# Nanobody variants against a putative actinomycete transcriptional regulator

The nanobody covers a mixed surface on its target, a putative transcriptional regulator from Actinomycetes: a loop rich in aromatic residues, an exposed stretch of backbone beside a strand arginine, and a helix bearing glutamates.

Target sequence: MISAESTVTSAAERRKGHKPHPPARRSWLNFRWTHGERVDVAKLGELERAVMEVLWARAEPATVRAVHEELSDRDLAYTTVMTVLTRLAAKGVVRRKRSGRAWLYAPAATREEYVAELMLEALEMTGDRDSALVRFAQSVTNDEADALRKALERGESP

Starting nanobody: EVQLVESGGRLVRTGGSLRLSCAASGDTRRIRAYGWFRQAPGKEREVVAEILVGDGRAWHADFVKGRFTISRDNAKNTVYLQMNSLKPEDTAVYYCAAKDSVLANAPGEHWGQGTQVTVSS

A model of the two together, with the target as the first chain:
């Protein structure tokens, strides 16, 4: 159940948006937890989402080649998939680790954990969280309301 | 307000074992991950291990893999670092940290004061 780890020594986000070179470390810890500015959870672009769906469907970490093969119906260049995976790693949505000559990529979190964080980020957009929560609660289905009630009763909802 | 309090650091001999504890208190519902960090004199703080609250996935730095294990008590808001086969190079102040995000690049929002581990020859 518990996955391997990797480490990244640079905490600063590059402003140019070009491909950062990954560190030559053999750890899943891609990133040092230092005091710094909060990092917003970014919505995924269409191709980024397609790559993440491949990663989330897999039980094991994937190489660029494995992801490229899973997306073969899109007629993408190998380097395009590599660039997207590097970008996802820079955004913190993916962790990576050097394994021999290849990089292995894994999601930083489950799809559901990522979505939950997006929902919380959206809630932070308003200055009146109580009103937003009320409107959200009034809009959920009965099944969703039941799920929320059960999760809140357990007091341990991820 | 979240508070993290480390305990368990002490002097041990090379080859010994030690377990560090980090008790989290306050409104901990937003915490998504915990980590252990260390800082030796004159060196930069470095990540030792990380654990996600949601599914319990853990990551360990390569320099401690096989010797140290991060774990979390489901019934308590307590995170542990089991440290085995200690070496003098493990001498450092060990810090517990927590973040409110699952993103790998998110910073630690909450930090403890640290606990000193000293490994003698």
């Amino acid at each position: 159940m518990i996955s391997a780890e990797s480490t990244v020594t640079s905490a600063a986000e590059r402003r140019k948006g070009h491909k950062p070179h990954p560190p030559a470390r053999r750890s899943w810890l891609n990133f040092r937890w230092t005091h710094g500015e909060r990092v917003d959870v970014a919505k995924l672009g269409e191709l980024e989402r397609a790559v993440m769906e491949v990663l989330w469907a897999r039980a094991e970490p994937a190489t660029v080649r494995a992801v490229h093969e899973e997306l073969s119906d899109r007629d993408l260049a190998y380097t395009t998939v590599m660039t997207v995976l590097t970008r996802l790693a820079a955004k913190g949505v993916v962790r990576r680790k050097r394994s021999g000559r290849a990089w292995l990529y894994a999601p930083a979190a489950t799809r559901e954990e990522y979505v939950a964080e997006l929902m919380l980020e959206a809630l932070e957009m308003t200055g009146d969280r109580d009103s937003a929560l009320v409107r959200f609660a009034q809009s959920v289905t009965n099944d969703e309301a039941d799920a929320l009630r059960k999760a809140l009763e357990r007091g341990e909802s991820p | 307000e979240v508070q993290l309090v480390e305990s368990g650091g002490r002097l041990v001999r090379t080859g010994g074992s030690l377990r560090l504890s980090c008790a989290a208190s306050g409104d901990t519902r937003r915490i998504r991950a915990y980590g252990w960090f260390r800082q030796a004199p004159g060196k930069e703080r470095e990540v030792v291990a990380e654990i996600l609250v949601g599914d319990g996935r853990a990551w360990h730095a390569d320099f401690v893999k096989g010797r140290f294990t991060i774990s979390r008590d489901n019934a308590k808001n307590t995170v542990y670092l089991q440290m085995n086969s200690l070496k003098p190079e493990d001498t450092a102040v060990y810090y517990c940290a927590a973040k409110d995000s699952v993103l790998a690049n998110a910073p630690g929002e909450h930090w403890g004061q640290g606990t000193q581990v000293t490994v003698s020859s």

All structures and outcomes here are computational predictions, untested by experiment. Numbering is sequential along each chain, with no antibody scheme, and residues are the binder's unless assigned to the target. Each trial mutates the parent, the best design so far.

## Trial 1: R57L

In terms of predicted binding, R57L is a large step backward from the parent. Arg57 in CDR2 hydrogen-bonds to the backbone of target Pro107. Leucine cannot make that bond, which may matter in this background, and the variant has no reliable pose.

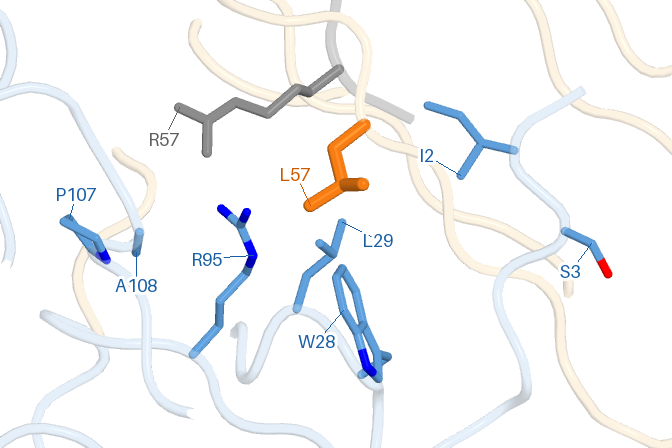
R57L near target Arg95 and Pro107, with the old side chain gray, the new one orange and target residues blue. Throughout, dashed lines are the polar contacts of just the one model drawn; some don't hold up in repeat predictions, and the text doesn't count them.

## Trial 2: N105R

Computed against the parent, N105R is strongly negative for binding. Asn105 in CDR3 hydrogen-bonds to the target's Ala90 backbone and rests against its Gly92. The variant cannot be placed confidently; arginine is plausibly too long for this spot.

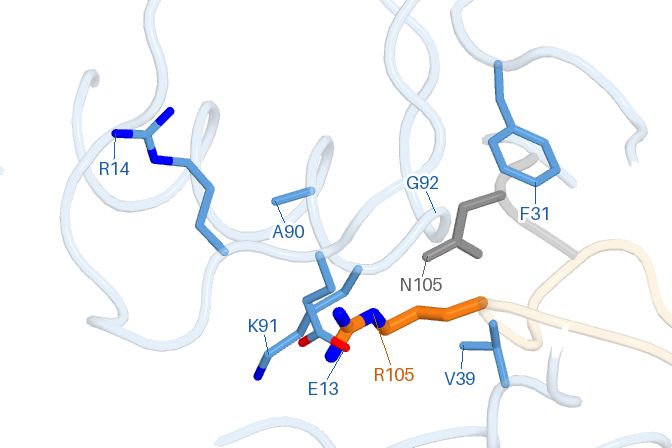
N105R overlaid on the parent's pose, near target Ala90, Lys91 and Gly92.

## Trial 3: R57K and S101E

Together, R57K and S101E appear to impair predicted binding severely, leaving no dependable pose. Lysine may not reproduce Arg57's bond to the target backbone, while glutamate puts a negative charge where CDR3's Ser101 hydrogen-bonds to target Glu117. Either could be responsible.

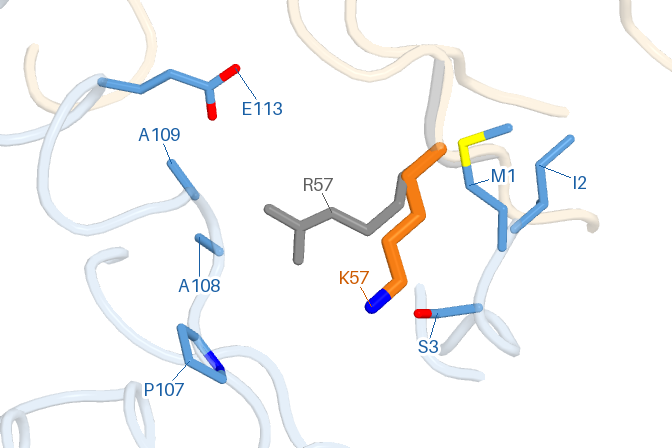
R57K overlaid on the parent's pose, near target Pro107, Ala109 and Glu113.

## Trial 4: L103F and N105R

With L103F and N105R in place, modelled engagement is far worse than the parent's, and the pose is uncertain. Leu103 in CDR3 nestles against target Val41, Gly92 and Val93. Phenylalanine might crowd them, but N105R is already very costly alone.

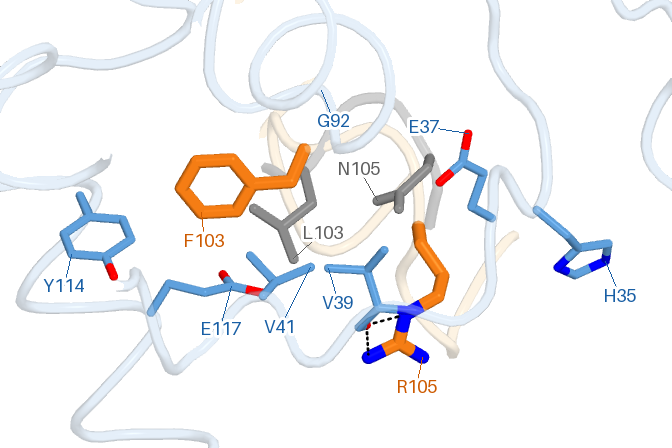
L103F and N105R near target Val41, Gly92 and Tyr114.

## Trial 5: R30Y

For predicted binding, R30Y is a major setback from the parent. Arg30 in CDR1 lies against target Leu120 and forms a salt bridge with target Glu124, despite nearby target Arg129. Tyrosine cannot keep that charge pair, and no convincing pose emerges.

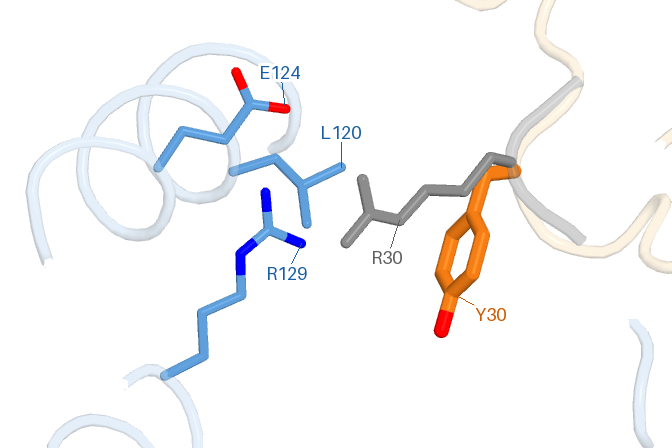
R30Y overlaid on the parent's pose, near target Leu120, Glu124 and Arg129.

## Trial 6: D100Y

The computed outcome of D100Y against the parent is positive for binding. Asp100 in CDR3 only grazes target Glu117; Tyr100 brushes both it and target Arg38. Asn105 and Pro107 lose packing on target Gly92 and Gly36, respectively. The contacts explain little, though removing an acid near a glutamate may ease repulsion. D100Y is carried forward.

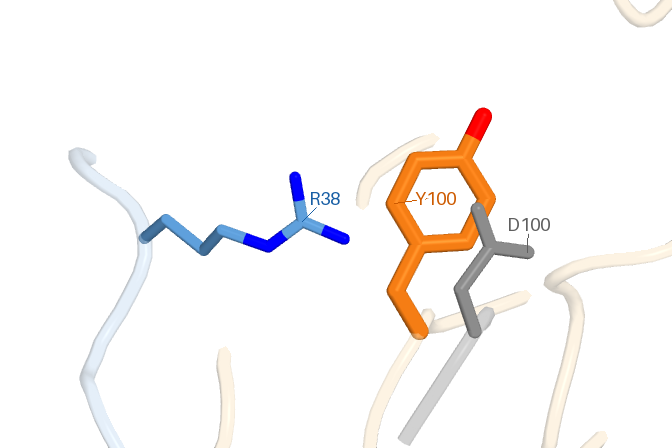
D100Y beside target Arg38.

## Trial 7: G108Y

G108Y appears to improve predicted binding. Gly108 in CDR3 shares a backbone hydrogen bond with target Thr34, whereas Tyr108, in a shifted pose, merely skims target Phe31. Asn105 regains target Gly92, but Glu50, Ala97 and Lys99 come off target Trp33. These changes offer no clear explanation. G108Y joins the parent.

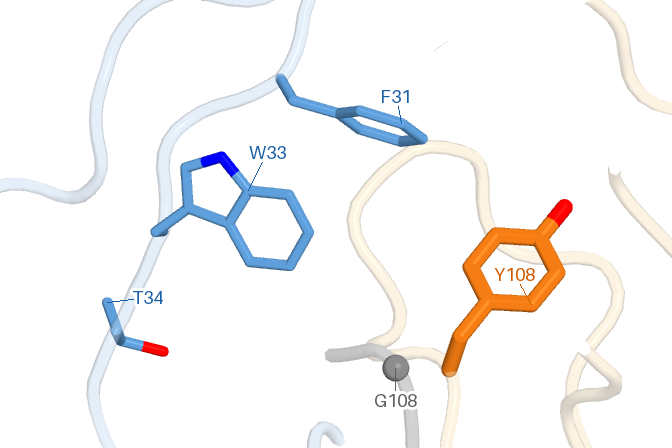
G108Y near target Phe31, Trp33 and Thr34.

## Trial 8: E50D and S101P

With E50D and S101P, the model engages the target far worse than with the parent. In CDR2, Asp50 keeps Glu50's salt bridge to target Arg95. Pro101 trades serine's hydrogen bond to target Glu117 for contact with target Trp33, and the pose shifts. The lost hydroxyl or a stiffer loop may contribute, but neither mutation is isolated.

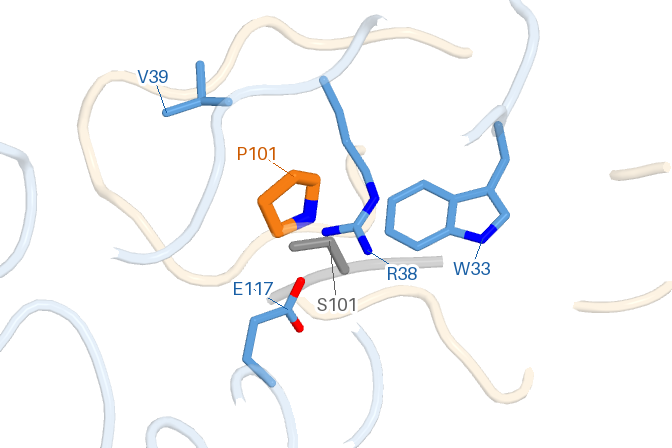
S101P near target Trp33 and Glu117.

## Trial 9: R29Y and L103H

In predicted binding, R29Y with L103H is a step backward from the parent. Arg29 in CDR1 lightly contacts target Leu152 and Gly155; Tyr29 has no lasting partner. As the binder shifts, His103 keeps target Gly92 and Val93, swaps target Val41 for Tyr114 and hydrogen-bonds to target Glu117. This patch may prefer a nonpolar residue, though R29Y could share the cost.

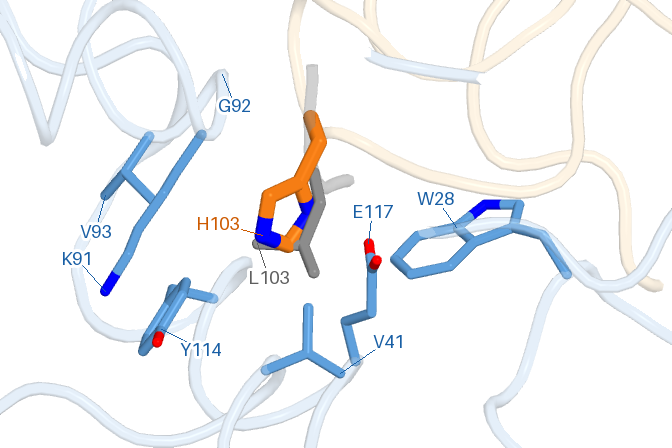
L103H near target Val41, Tyr114 and Glu117.

## Trial 10: E50Y

Computed against the parent, E50Y is sharply negative for binding. Tyrosine leans on target Arg95 where glutamate makes a salt bridge. The pose moves, and Arg57 loses its bond to target Pro107. Aromatic contact seems a poor substitute for charge here.

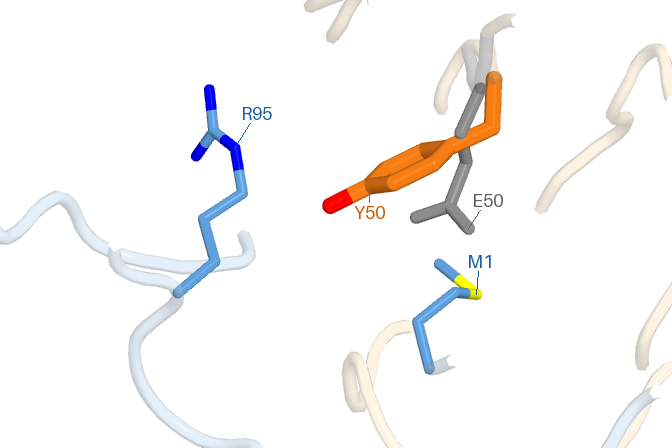
E50Y beside target Arg95, with the parent overlaid on the new pose.

## Trial 11: R30Y

On the current parent, R30Y appears to impair modelled binding. Tyr30 leaves arginine's partners, target Leu120 and Glu124, for target Arg25, Arg26 and Ser27. In the shifted pose Leu103 also loses target Val41, suggesting that Arg30 helps orient the binder.

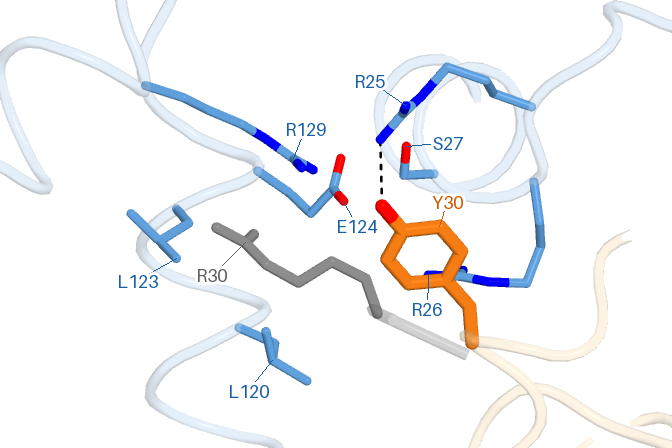
R30Y with target Arg25, Arg26, Ser27, Leu120 and Glu124.

## Trial 12: D55S and R57L

With D55S and R57L in place, predicted engagement is better than the parent's. In CDR2, Asp55 bonds through its backbone to target Glu113 but brings two negative charges together. Ser55 keeps that hydrogen bond, adds another and removes the charge. Leu57 exchanges the bond to target Pro107 for packing against target Ala109. The pose adjusts, and Tyr108 gains a backbone bond with target Thr34.

Since R57L alone fares badly in trial 1, relief of repulsion may drive the gain, although the parents differ. Both mutations are kept.

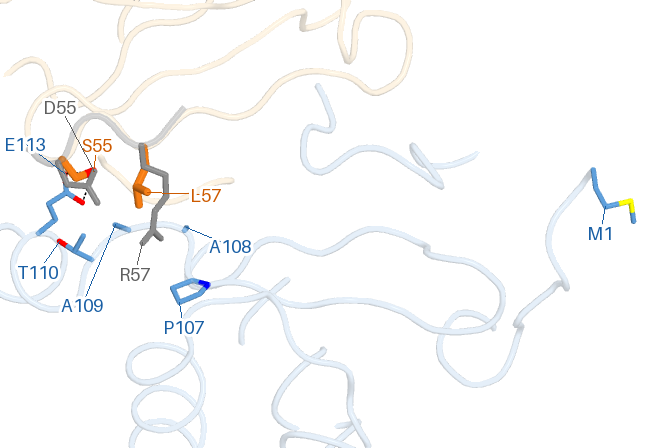
D55S and R57L near target Pro107, Ala109 and Glu113.

## Trial 13: N105M

In terms of expected binding, N105M is a step down from the parent. Asn105 now hydrogen-bonds to the backbones of target Trp33, Ala90 and Lys91; Met105 makes only glancing contacts. The binder shifts, pulling Val47 and Trp59 off target Leu29. As with arginine, a longer side chain apparently cannot replace the compact amide.

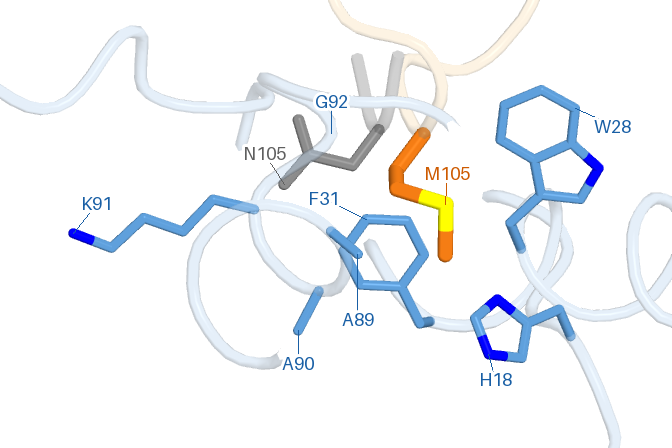
N105M near target Phe31, Ala90 and Lys91.

## Trial 14: K99S

The computed effect of K99S relative to the parent is negative for binding. Lys99 in CDR3 sits near the like-charged target Arg95, while Ser99 has no steady contact. The pose shifts: Trp59 leaves target Trp28 and Leu29 for target Ala4 and Ser6, and Glu50 gains a salt bridge to target Arg14. Local charge does not explain the result; lysine may support the loop's shape.

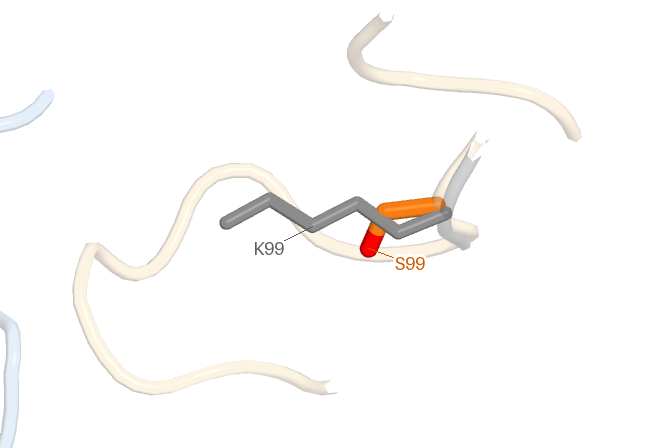
K99S with the parent overlaid on the new pose and no target residue close enough to draw.

## Trial 15: R29Q and E50Q

R29Q and E50Q together appear to impair predicted binding greatly. Position 29 has no stable contact before or after. Gln50 loses the salt bridge and scarcely reaches target Arg95, and the binder adopts a different pose. The missing charge is the likelier cause, though it is not tested alone here.

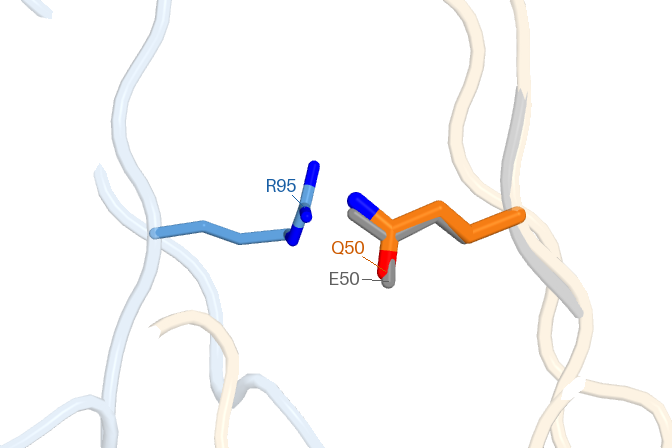
E50Q beside target Arg95, with the parent overlaid on the new pose.

## What this target wants from a binder

The best design comes from trial 12 and carries D55S, R57L, D100Y and G108Y. It ranks far above the start, with a confidently predicted interface.

Final nanobody: EVQLVESGGRLVRTGGSLRLSCAASGDTRRIRAYGWFRQAPGKEREVVAEILVGSGLAWHADFVKGRFTISRDNAKNTVYLQMNSLKPEDTAVYYCAAKYSVLANAPYEHWGQGTQVTVSS

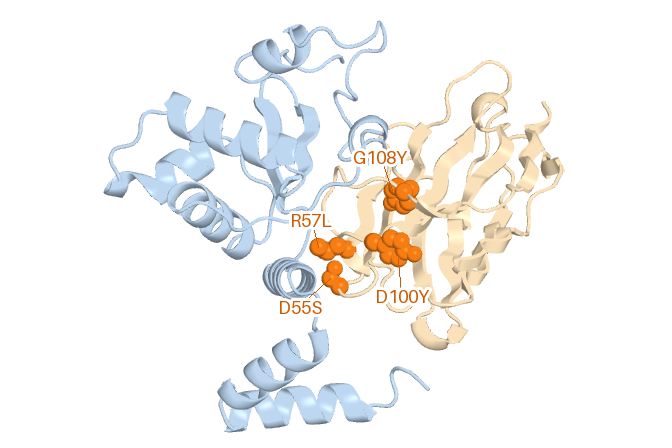
The final complex, with the target pale blue, the binder pale orange and side chains that differ from the start as orange spheres.

The predictions favor a CDR3 fitted closely to the target: Ser101's hydroxyl for target Glu117, aliphatic Leu103 for target Val41 and Val93, and Asn105's short amide for exposed backbone. They also favor tyrosines at 100 and 108, Lys99 and Arg30, for reasons the final contacts leave unclear.

In CDR2, they favor glutamate at 50 facing target Arg95, and small, neutral Ser55 by target Glu113 combined with Leu57 on target Ala109. Hydrophobic Phe37, Val47 and Trp59 cover the target's aromatic loop, although no trial varies them.

The predictions argue against neutralizing position 50 or lengthening 105 and, less certainly because the evidence comes from paired mutations, against rings at 103, proline at 101 and acids facing the target's glutamate-bearing helix.